Interviewer: The target is a YceD family protein from Elioraea: MSVPKPELSRPIVVAALKPAGETRHVTATPAEAAALAQRLGLEAVRDFDAEVTLKPRAKGQVVLRGRLRATLGRLCVVTLEPLDEVIDERIAAVFVPAERAAPGVELSVAPEGEDDEPYEGPGFDLGEYLAQTLAVALDPWPRAPGASLPPVVDG

The starting design is a 90-residue minibinder: DEIVIEITSNNLIDFVFVIREHLEERGLDERAIKKILRALVRAYTYFYLTGEEGEYEVRVRYGGRRYIIRQYLYRLDDNRYVYISIEEVD

Predicted structure:
């Protein structure tokens, strides 16, 4: 069964990657950025920019390394005023083939180690991986620099 | 012992924030939390794109402790629901 196309879609066919590796530069169109903002509950996604290297290795694995940057329109949790959250993340993963999308996973969390990303079929969607990376990176409590108010007493 | 968290959401970000908060309360560090969240987000995204309901389980070993995080993905009428339980096990 094929998975429907995500909002920001950049499919990678693993067998088509050059053995020496490839660089991908991903930016979002206005429509893609708007759709990401909607899925993530953001006021806006601006300047979405990722540059990654993809290097295949044995057993269908692909090593990803790179950088993800974006400016996210958010609301300050203290003042409710618009603010920008700047995302600048170094990213790394090893994409590993899986027999099927599993109904579960076992994780052993160690101080160091690479994060495996399972994929089923001929490849994975780099755009969707980047979108999920944003979702995990979001600050749950965005604040404007220097925003610090005493407790508000109403009533 | 187990803690059951029920999240009803049409929005990915809502359950990410709730789960993150509960994992922080249990003393998991940022790296562990991000690994767990990525697995849960991956399963949620599959559900979001395909509409396939189901259960997804993340078994975690962290600092000699073990957790089972179960994610239940359901639709009811025109709404989508995510129910999460977090259980520390031996």
């Amino acid at each position: 069964m094929s998975v429907p196309k995500p909002e920001l879609s950049r499919p990678i066919v693993v067998a088509a990657l050059k053995p020496a590796g490839e660089t991908r530069h991903v930016t979002a169109t206005p429509a893609e950025a708007a759709a990401l903002a909607q899925r993530l509950g953001l006021e806006a996604v601006r300047d979405f920019d990722a540059e990654v290297t993809l290097k295949p290795r044995a057993k269908g694995q692909v090593v990803l390394r790179g950088r993800l940057r974006a400016t996210l329109g958010r609301l300050c949790v203290v003042t409710l005023e618009p603010l920008d959250e700047v995302i600048d993340e170094r990213i790394a993963a090893v994409f590993v083939p899986a027999e099927r999308a599993a109904p579960g996973v076992e994780l052993s969390v160690a101080p160091e180690g690479e994060d495996d990303e399972p994929y089923e079929g001929p490849g994975f969607d780099l755009g969707e991986y980047l979108a999920q990376t944003l979702a995990v990176a979001l600050d749950p409590w965005p604040r404007a620099p220097g925003a610090s108010l005493p407790p508000v007493v109403d009533g | 012992d187990e803690i059951v968290i029920e999240i009803t959401s049409n929005n990915l970000i809502d359950f990410v924030f709730v789960i993150r908060e509960h994992l922080e309360e249990r003393g998991l560090d940022e790296r562990a939390i991000k690994k767990i969240l990525r697995a849960l987000v991956r399963a949620y995204t599959y559900f979001y794109l395909t509409g396939e309901e189901g259960e997804y389980e993340v078994r975690v070993r962290y600092g000699g402790r073990r957790y089972i995080i179960r994610q239940y993905l359901y639709r009811l009428d025109d709404n989508r629901y995510v129910y999460i339980s977090i259980e520390e096990v031996d």

Where do they meet?

Designer: The binder's second helix lies across target Gln132, Thr133 and Val136, with arginines reaching the acidic Asp115 and Glu117. Its first helix covers target Leu40, Leu138 and Pro140, and its second strand pairs with the target backbone from Pro103 to Val109. All structures and binding effects here are predicted, not measured.

Interviewer: Take each mutant against the parent, the best design so far. What does Tyr46→Arg do?

Designer: Tyr46, on the second helix, rests against target Val3. The calculation is indifferent to the swap, so the parent stays. Arginine forms a salt bridge with target Glu120, perhaps just offsetting the lost packing.

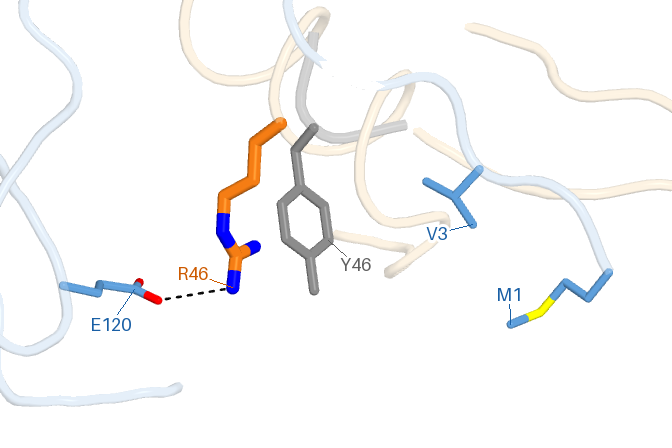
Tyr46→Arg near target Val3 and Glu120, with the old side chain gray, the new one orange and target residues blue. These views use one predicted model apiece and draw its polar contacts as dashes; the text follows the consensus of the predictions, so the two can differ.

Interviewer: And Tyr46→Arg + Glu57→Ile?

Designer: Besides the tyrosine at target Val3, this changes a strand residue whose backbone bonds to target Pro103 and Val105. The mutant comes out about level. The Glu120 bridge appears again, and isoleucine keeps both backbone bonds, which probably don't need the glutamate side chain.

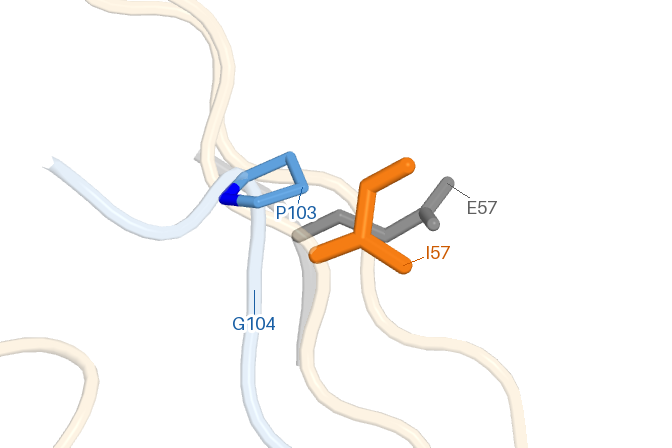
Glu57→Ile beside target Pro103 and Gly104.

Interviewer: What about Arg38→Leu?

Designer: Arg38, midway along the second helix, lies against target Glu117 and Tyr129 and hydrogen-bonds to Thr133. The calculation disfavors the swap. Leucine touches target Gln132 and Val136 instead, and its nonpolar tip seems a poor replacement in this polar spot.

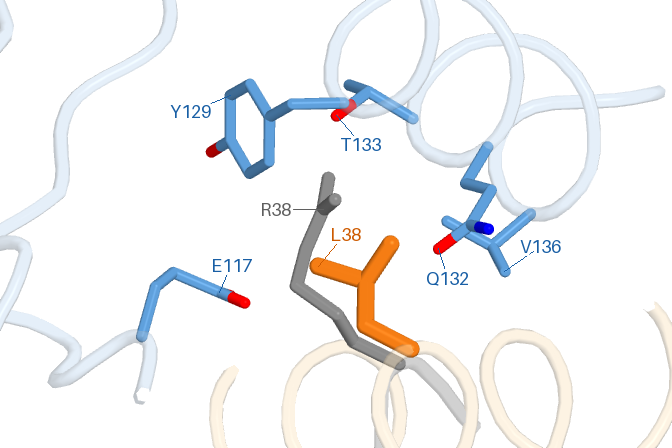
Arg38→Leu among target Glu117, Tyr129, Gln132, Thr133 and Val136.

Interviewer: How does Tyr48→Arg + Tyr56→Phe fare?

Designer: Tyr48, on the second helix, hydrogen-bonds to target Glu7 and leans on Arg39, while the strand's Tyr56 covers target Pro103 through Val105. This pair is disfavored. Arg48 bridges to Glu7 but sits near the like-charged Arg39, and Phe56 makes no lasting contact. Either swap could be responsible.

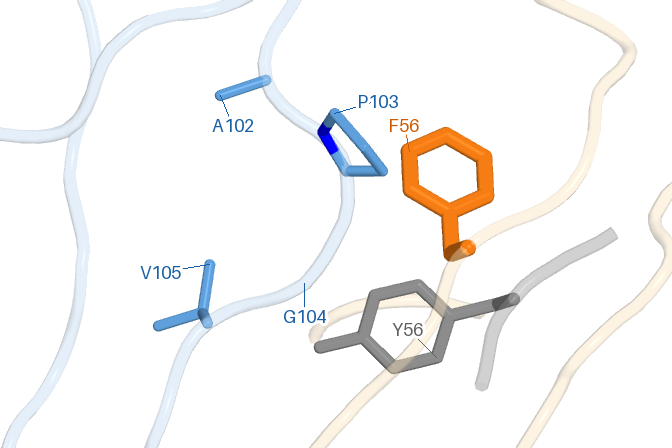
Tyr56→Phe beside target Pro103, Gly104 and Val105.

Interviewer: And Arg20→Leu + Arg42→Ile?

Designer: Arg20, on the first helix, bonds to the backbone of target Val136 and touches Pro140. Arg42, on the second, bridges to target Glu117 and touches Pro118. The calculation strongly disfavors this mutant. Leu20 keeps only the Pro140 contact, and Ile42 hardly reaches the target. Losing two polar links together is the likely cost.

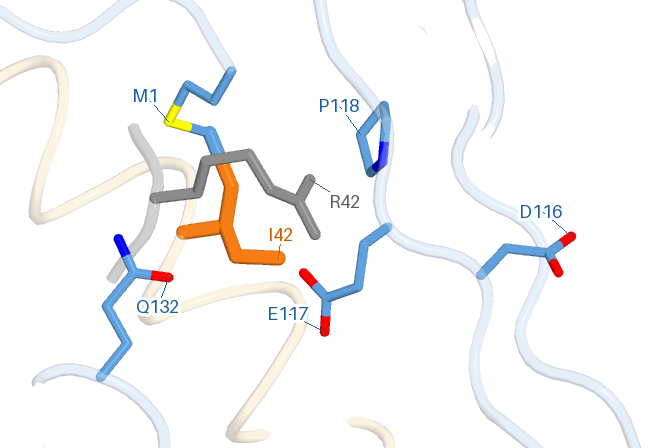
Arg42→Ile near target Glu117, Pro118 and Gln132.

Interviewer: What happens with Ala39→Gly?

Designer: Ala39, in the second helix, only grazes target Val105. The swap is disfavored. Glycine brushes target Leu107, and the strand's bond to target Pro103 goes. Those contacts explain little, but glycine's flexibility may destabilize the helix.

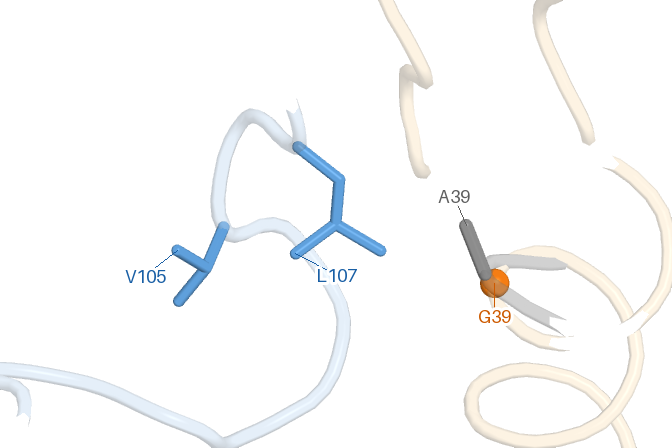
Ala39→Gly near target Val105 and Leu107.

Interviewer: What about Tyr56→Gln?

Designer: This replaces the ring lying over target Pro103 through Val105. The calculation has no real preference. Glutamine only skims Val105 and the backbone bond to Pro103 disappears, so that packing appears dispensable.

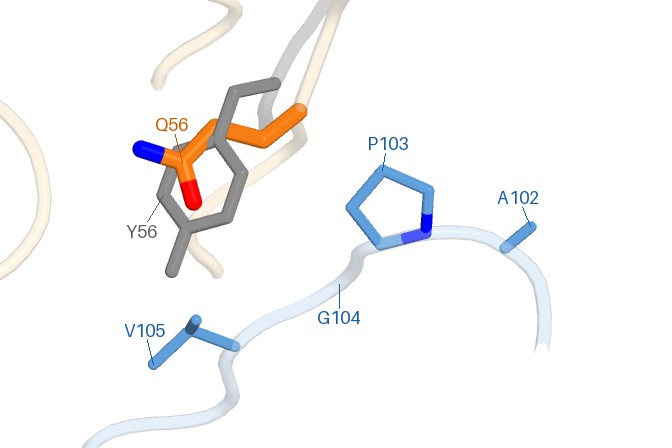
Tyr56→Gln beside target Pro103, Gly104 and Val105.

Interviewer: And Tyr56→His?

Designer: The same tyrosine contacts are at stake, and this swap is disfavored. Histidine finds no steady partner, and binder Glu57 loses its backbone bonds to both target Pro103 and Val105. The glutamine mutant keeps the Val105 bond, so further fraying of the strand pairing may be the difference.

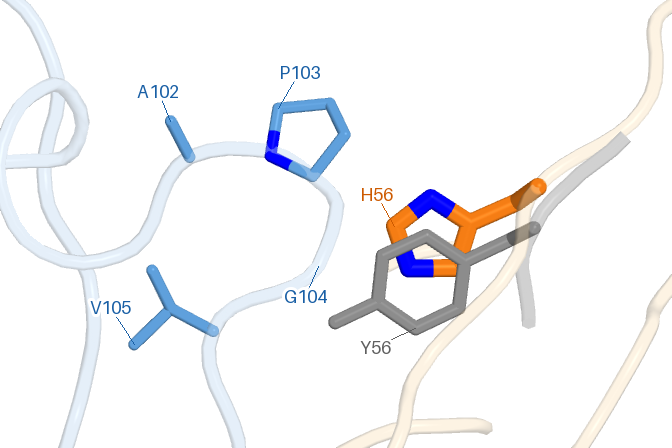
Tyr56→His alongside target Ala102 through Val105.

Interviewer: What does Arg20→Ile + Leu49→Thr do?

Designer: Arg20 holds the backbone of target Val136, and Leu49, late in the second helix, sits against target Val3 and Pro6. The pair is heavily disfavored. Ile20 touches target Pro140 but cannot make the hydrogen bond, while Thr49 makes only faint contact. Both mutants lacking Arg20 fall sharply, which suggests it matters, though neither isolates it.

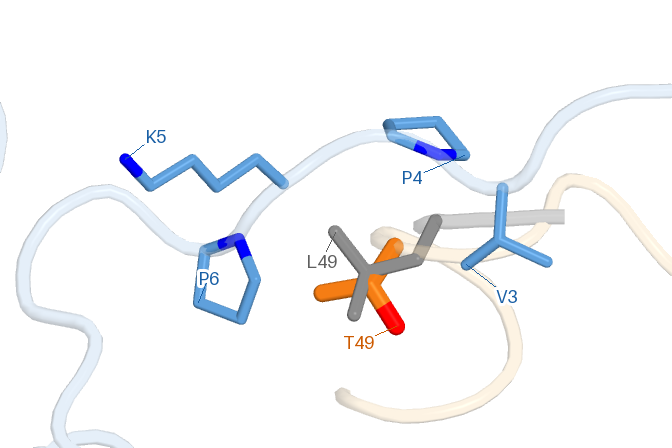
Leu49→Thr near target Val3, Pro4 and Pro6.

Interviewer: How about Arg31→Tyr + Arg42→Met?

Designer: Arg31, early in the second helix, bridges to target Asp115 and bonds to the backbone of Ala110 and Gly113. Arg42 pairs with target Glu117. The calculation disfavors the combination. Tyrosine settles on target Val109 and methionine on Pro118, but such packing probably cannot replace charge pairing with this acidic stretch.

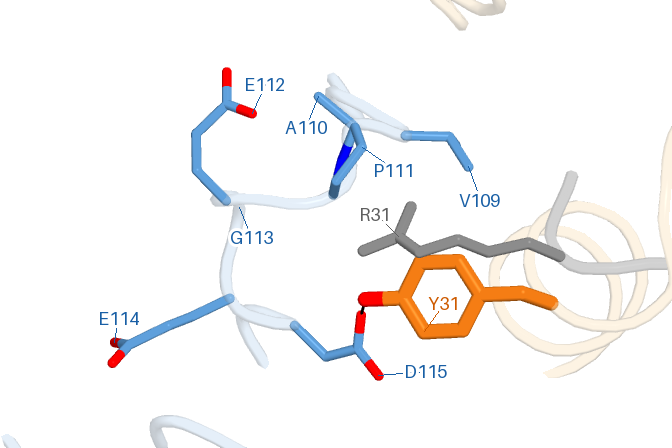
Arg31→Tyr near target Val109, Ala110, Gly113 and Asp115.

Interviewer: And Asn11→Phe?

Designer: Asn11 sits in a loop, just brushing target Arg39, Leu40 and Gly41. The result is essentially unchanged. Phenylalanine only grazes Arg39, apparently finding nowhere to bury its ring.

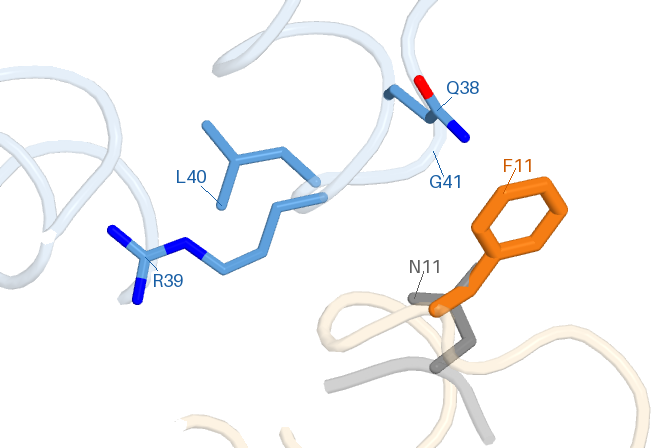
Asn11→Phe beside target Gln38 through Gly41.

Interviewer: What about Ala32→Ile?

Designer: Ala32, on the second helix, touches target Val109. The swap is neither favored nor disfavored, so the starting design remains the parent. Isoleucine meets the same valine, and its extra bulk seems to add little.

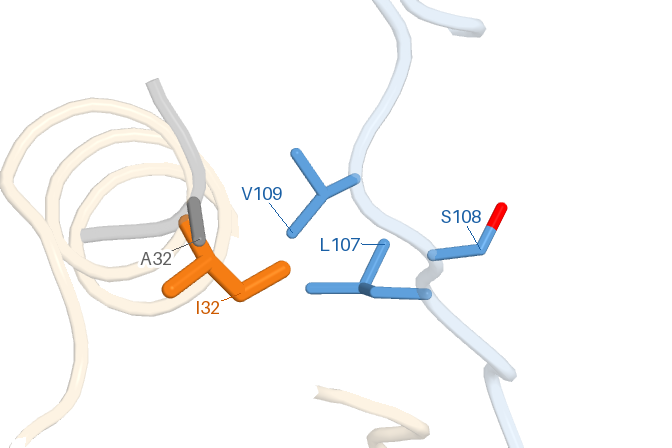
Ala32→Ile near target Leu107, Ser108 and Val109.

Interviewer: How does Ile13→Gly + Tyr48→Arg fare?

Designer: Ile13, on the first helix, lies against target Leu40 and Leu138, and Tyr48 contacts target Glu7 and Arg39. The calculation favors this mutant, and it becomes the parent. Gly13 makes a backbone hydrogen bond with target Leu40, binder Leu12 adds one with target Arg39, and binder Asn10 reaches target Gln38. Removing the side chain may let the backbones approach. Arg48 again bridges to Glu7 near the positive Arg39, and neither swap can be credited alone.

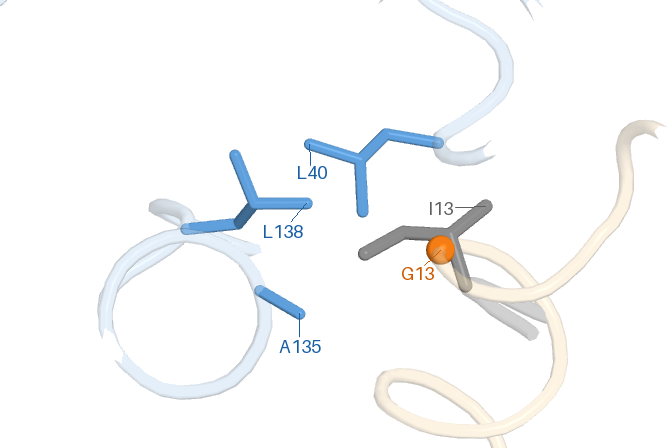
Ile13→Gly among target Leu40, Ala135 and Leu138.

Interviewer: On that parent, what does Val60→Ala do?

Designer: Val60, on the pairing strand, makes slight contact with target Leu107. The calculation rates the swap about even, and valine stays. Alanine has no steady contact, and binder Val58 also slips off Leu107. Backbone pairing may count for more here than side-chain packing.

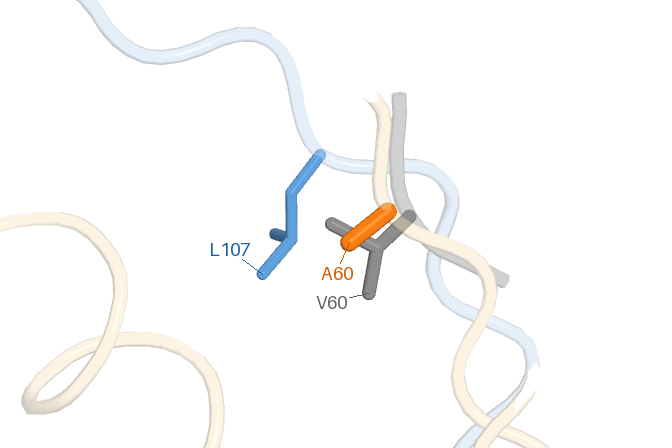
Val60→Ala beside target Leu107.

Interviewer: And Asn10→Arg + Leu37→Phe?

Designer: The loop residue Asn10 touches target Gln38, and Leu37, on the second helix, touches target Val136. This mutant is strongly disfavored. Arg10 nearly loses Gln38, while Phe37 stays on Val136. Binder Leu12 and Phe17 lose target Ala135 and Leu138 respectively, so one or both larger residues may displace the first helix.

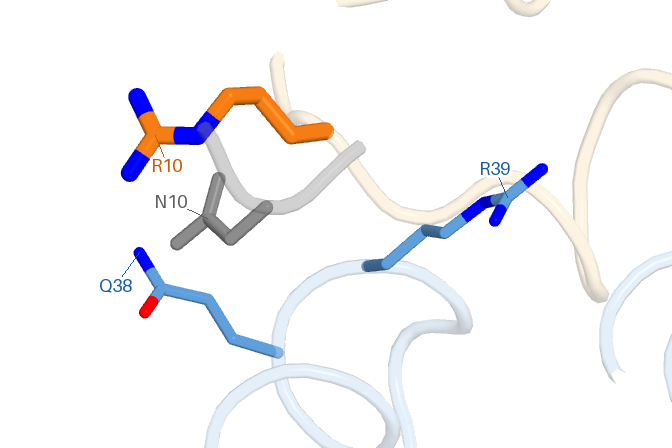
Asn10→Arg near target Gln38 and Arg39.

Interviewer: What about Arg38→Lys?

Designer: In this parent, Arg38 bridges to target Glu117, bonds to Thr133 and touches Tyr129. The swap is neutral in the calculation, and arginine stays. Lysine preserves both the bridge and the hydrogen bond. Given leucine's result, the position appears to need a long, positive hydrogen-bond donor.

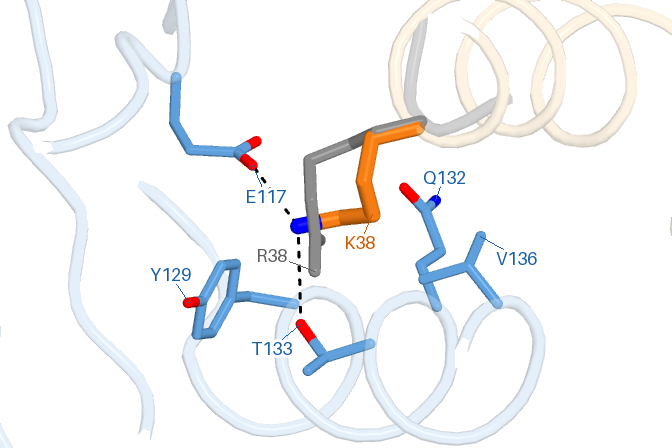
Arg38→Lys among target Glu117, Tyr129, Gln132, Thr133 and Val136.

Interviewer: And Thr45→Ser?

Designer: Thr45, on the second helix, hydrogen-bonds to target Arg39 in this parent. Serine is favored by the calculation and is carried forward. It keeps that bond, while binder Arg38 gains one to the backbone of target Tyr129 and binder Phe17 loses target Leu138. Dropping the methyl group may let the helix settle differently, though the local contacts don't establish why.

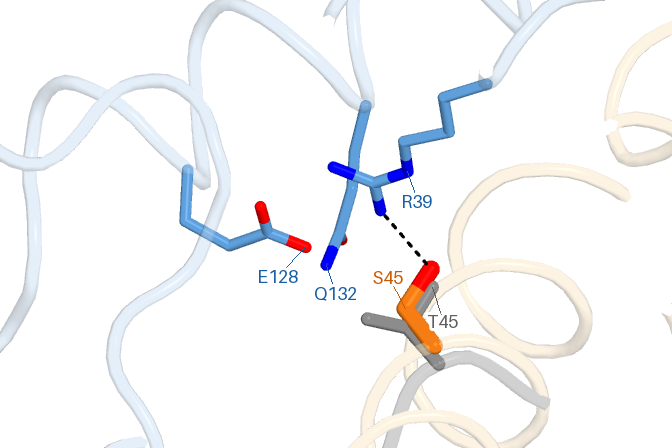
Thr45→Ser near target Arg39, Glu128 and Gln132.

Interviewer: Which design is best overall?

Designer: The one carrying Ile13→Gly + Thr45→Ser + Tyr48→Arg. The calculation strongly favors it over the start and is confident in its interface. Its sequence is: DEIVIEITSNNLGDFVFVIREHLEERGLDERAIKKILRALVRAYSYFRLTGEEGEYEVRVRYGGRRYIIRQYLYRLDDNRYVYISIEEVD

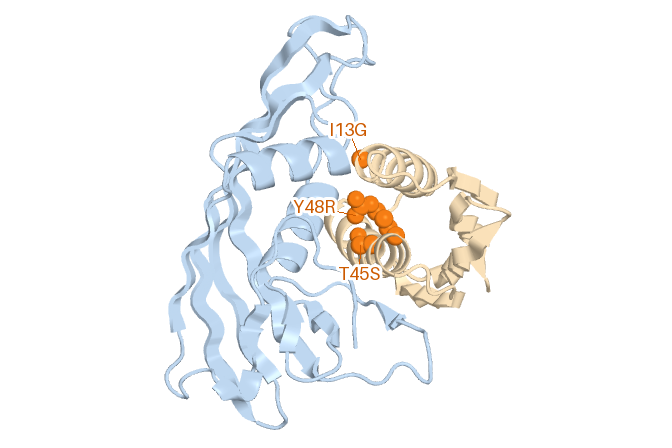
The final complex, with the target pale blue, the binder pale orange and side chains that differ from the start as orange spheres.

Interviewer: So what does this target want from a binder?

Designer: The predictions favor positive side chains facing target Asp115 and Glu117: arginine or lysine at binder position 38, and probably arginines at 31 and 42. They also point to Arg20 for bonding to the backbone of target Val136, and to leucines at 37 and 49 for nonpolar packing. Apart from position 38, that evidence comes from paired swaps.

The favored design also pairs backbones in two places, with binder residues 57 to 61 along target Val105 and Leu107, and residues 12 and 13 against target Arg39 and Leu40. Glycine at 13 together with arginine at 48 is preferred, as is a small hydroxyl side chain at 45. Positions 11, 32, 46, 57 and 60 tolerate the swaps tried.

The predictions argue against trading the arginines at 20, 31, 38 and 42 for uncharged, largely nonpolar residues, putting glycine at 39 or histidine at 56, and enlarging 10 and 37 together.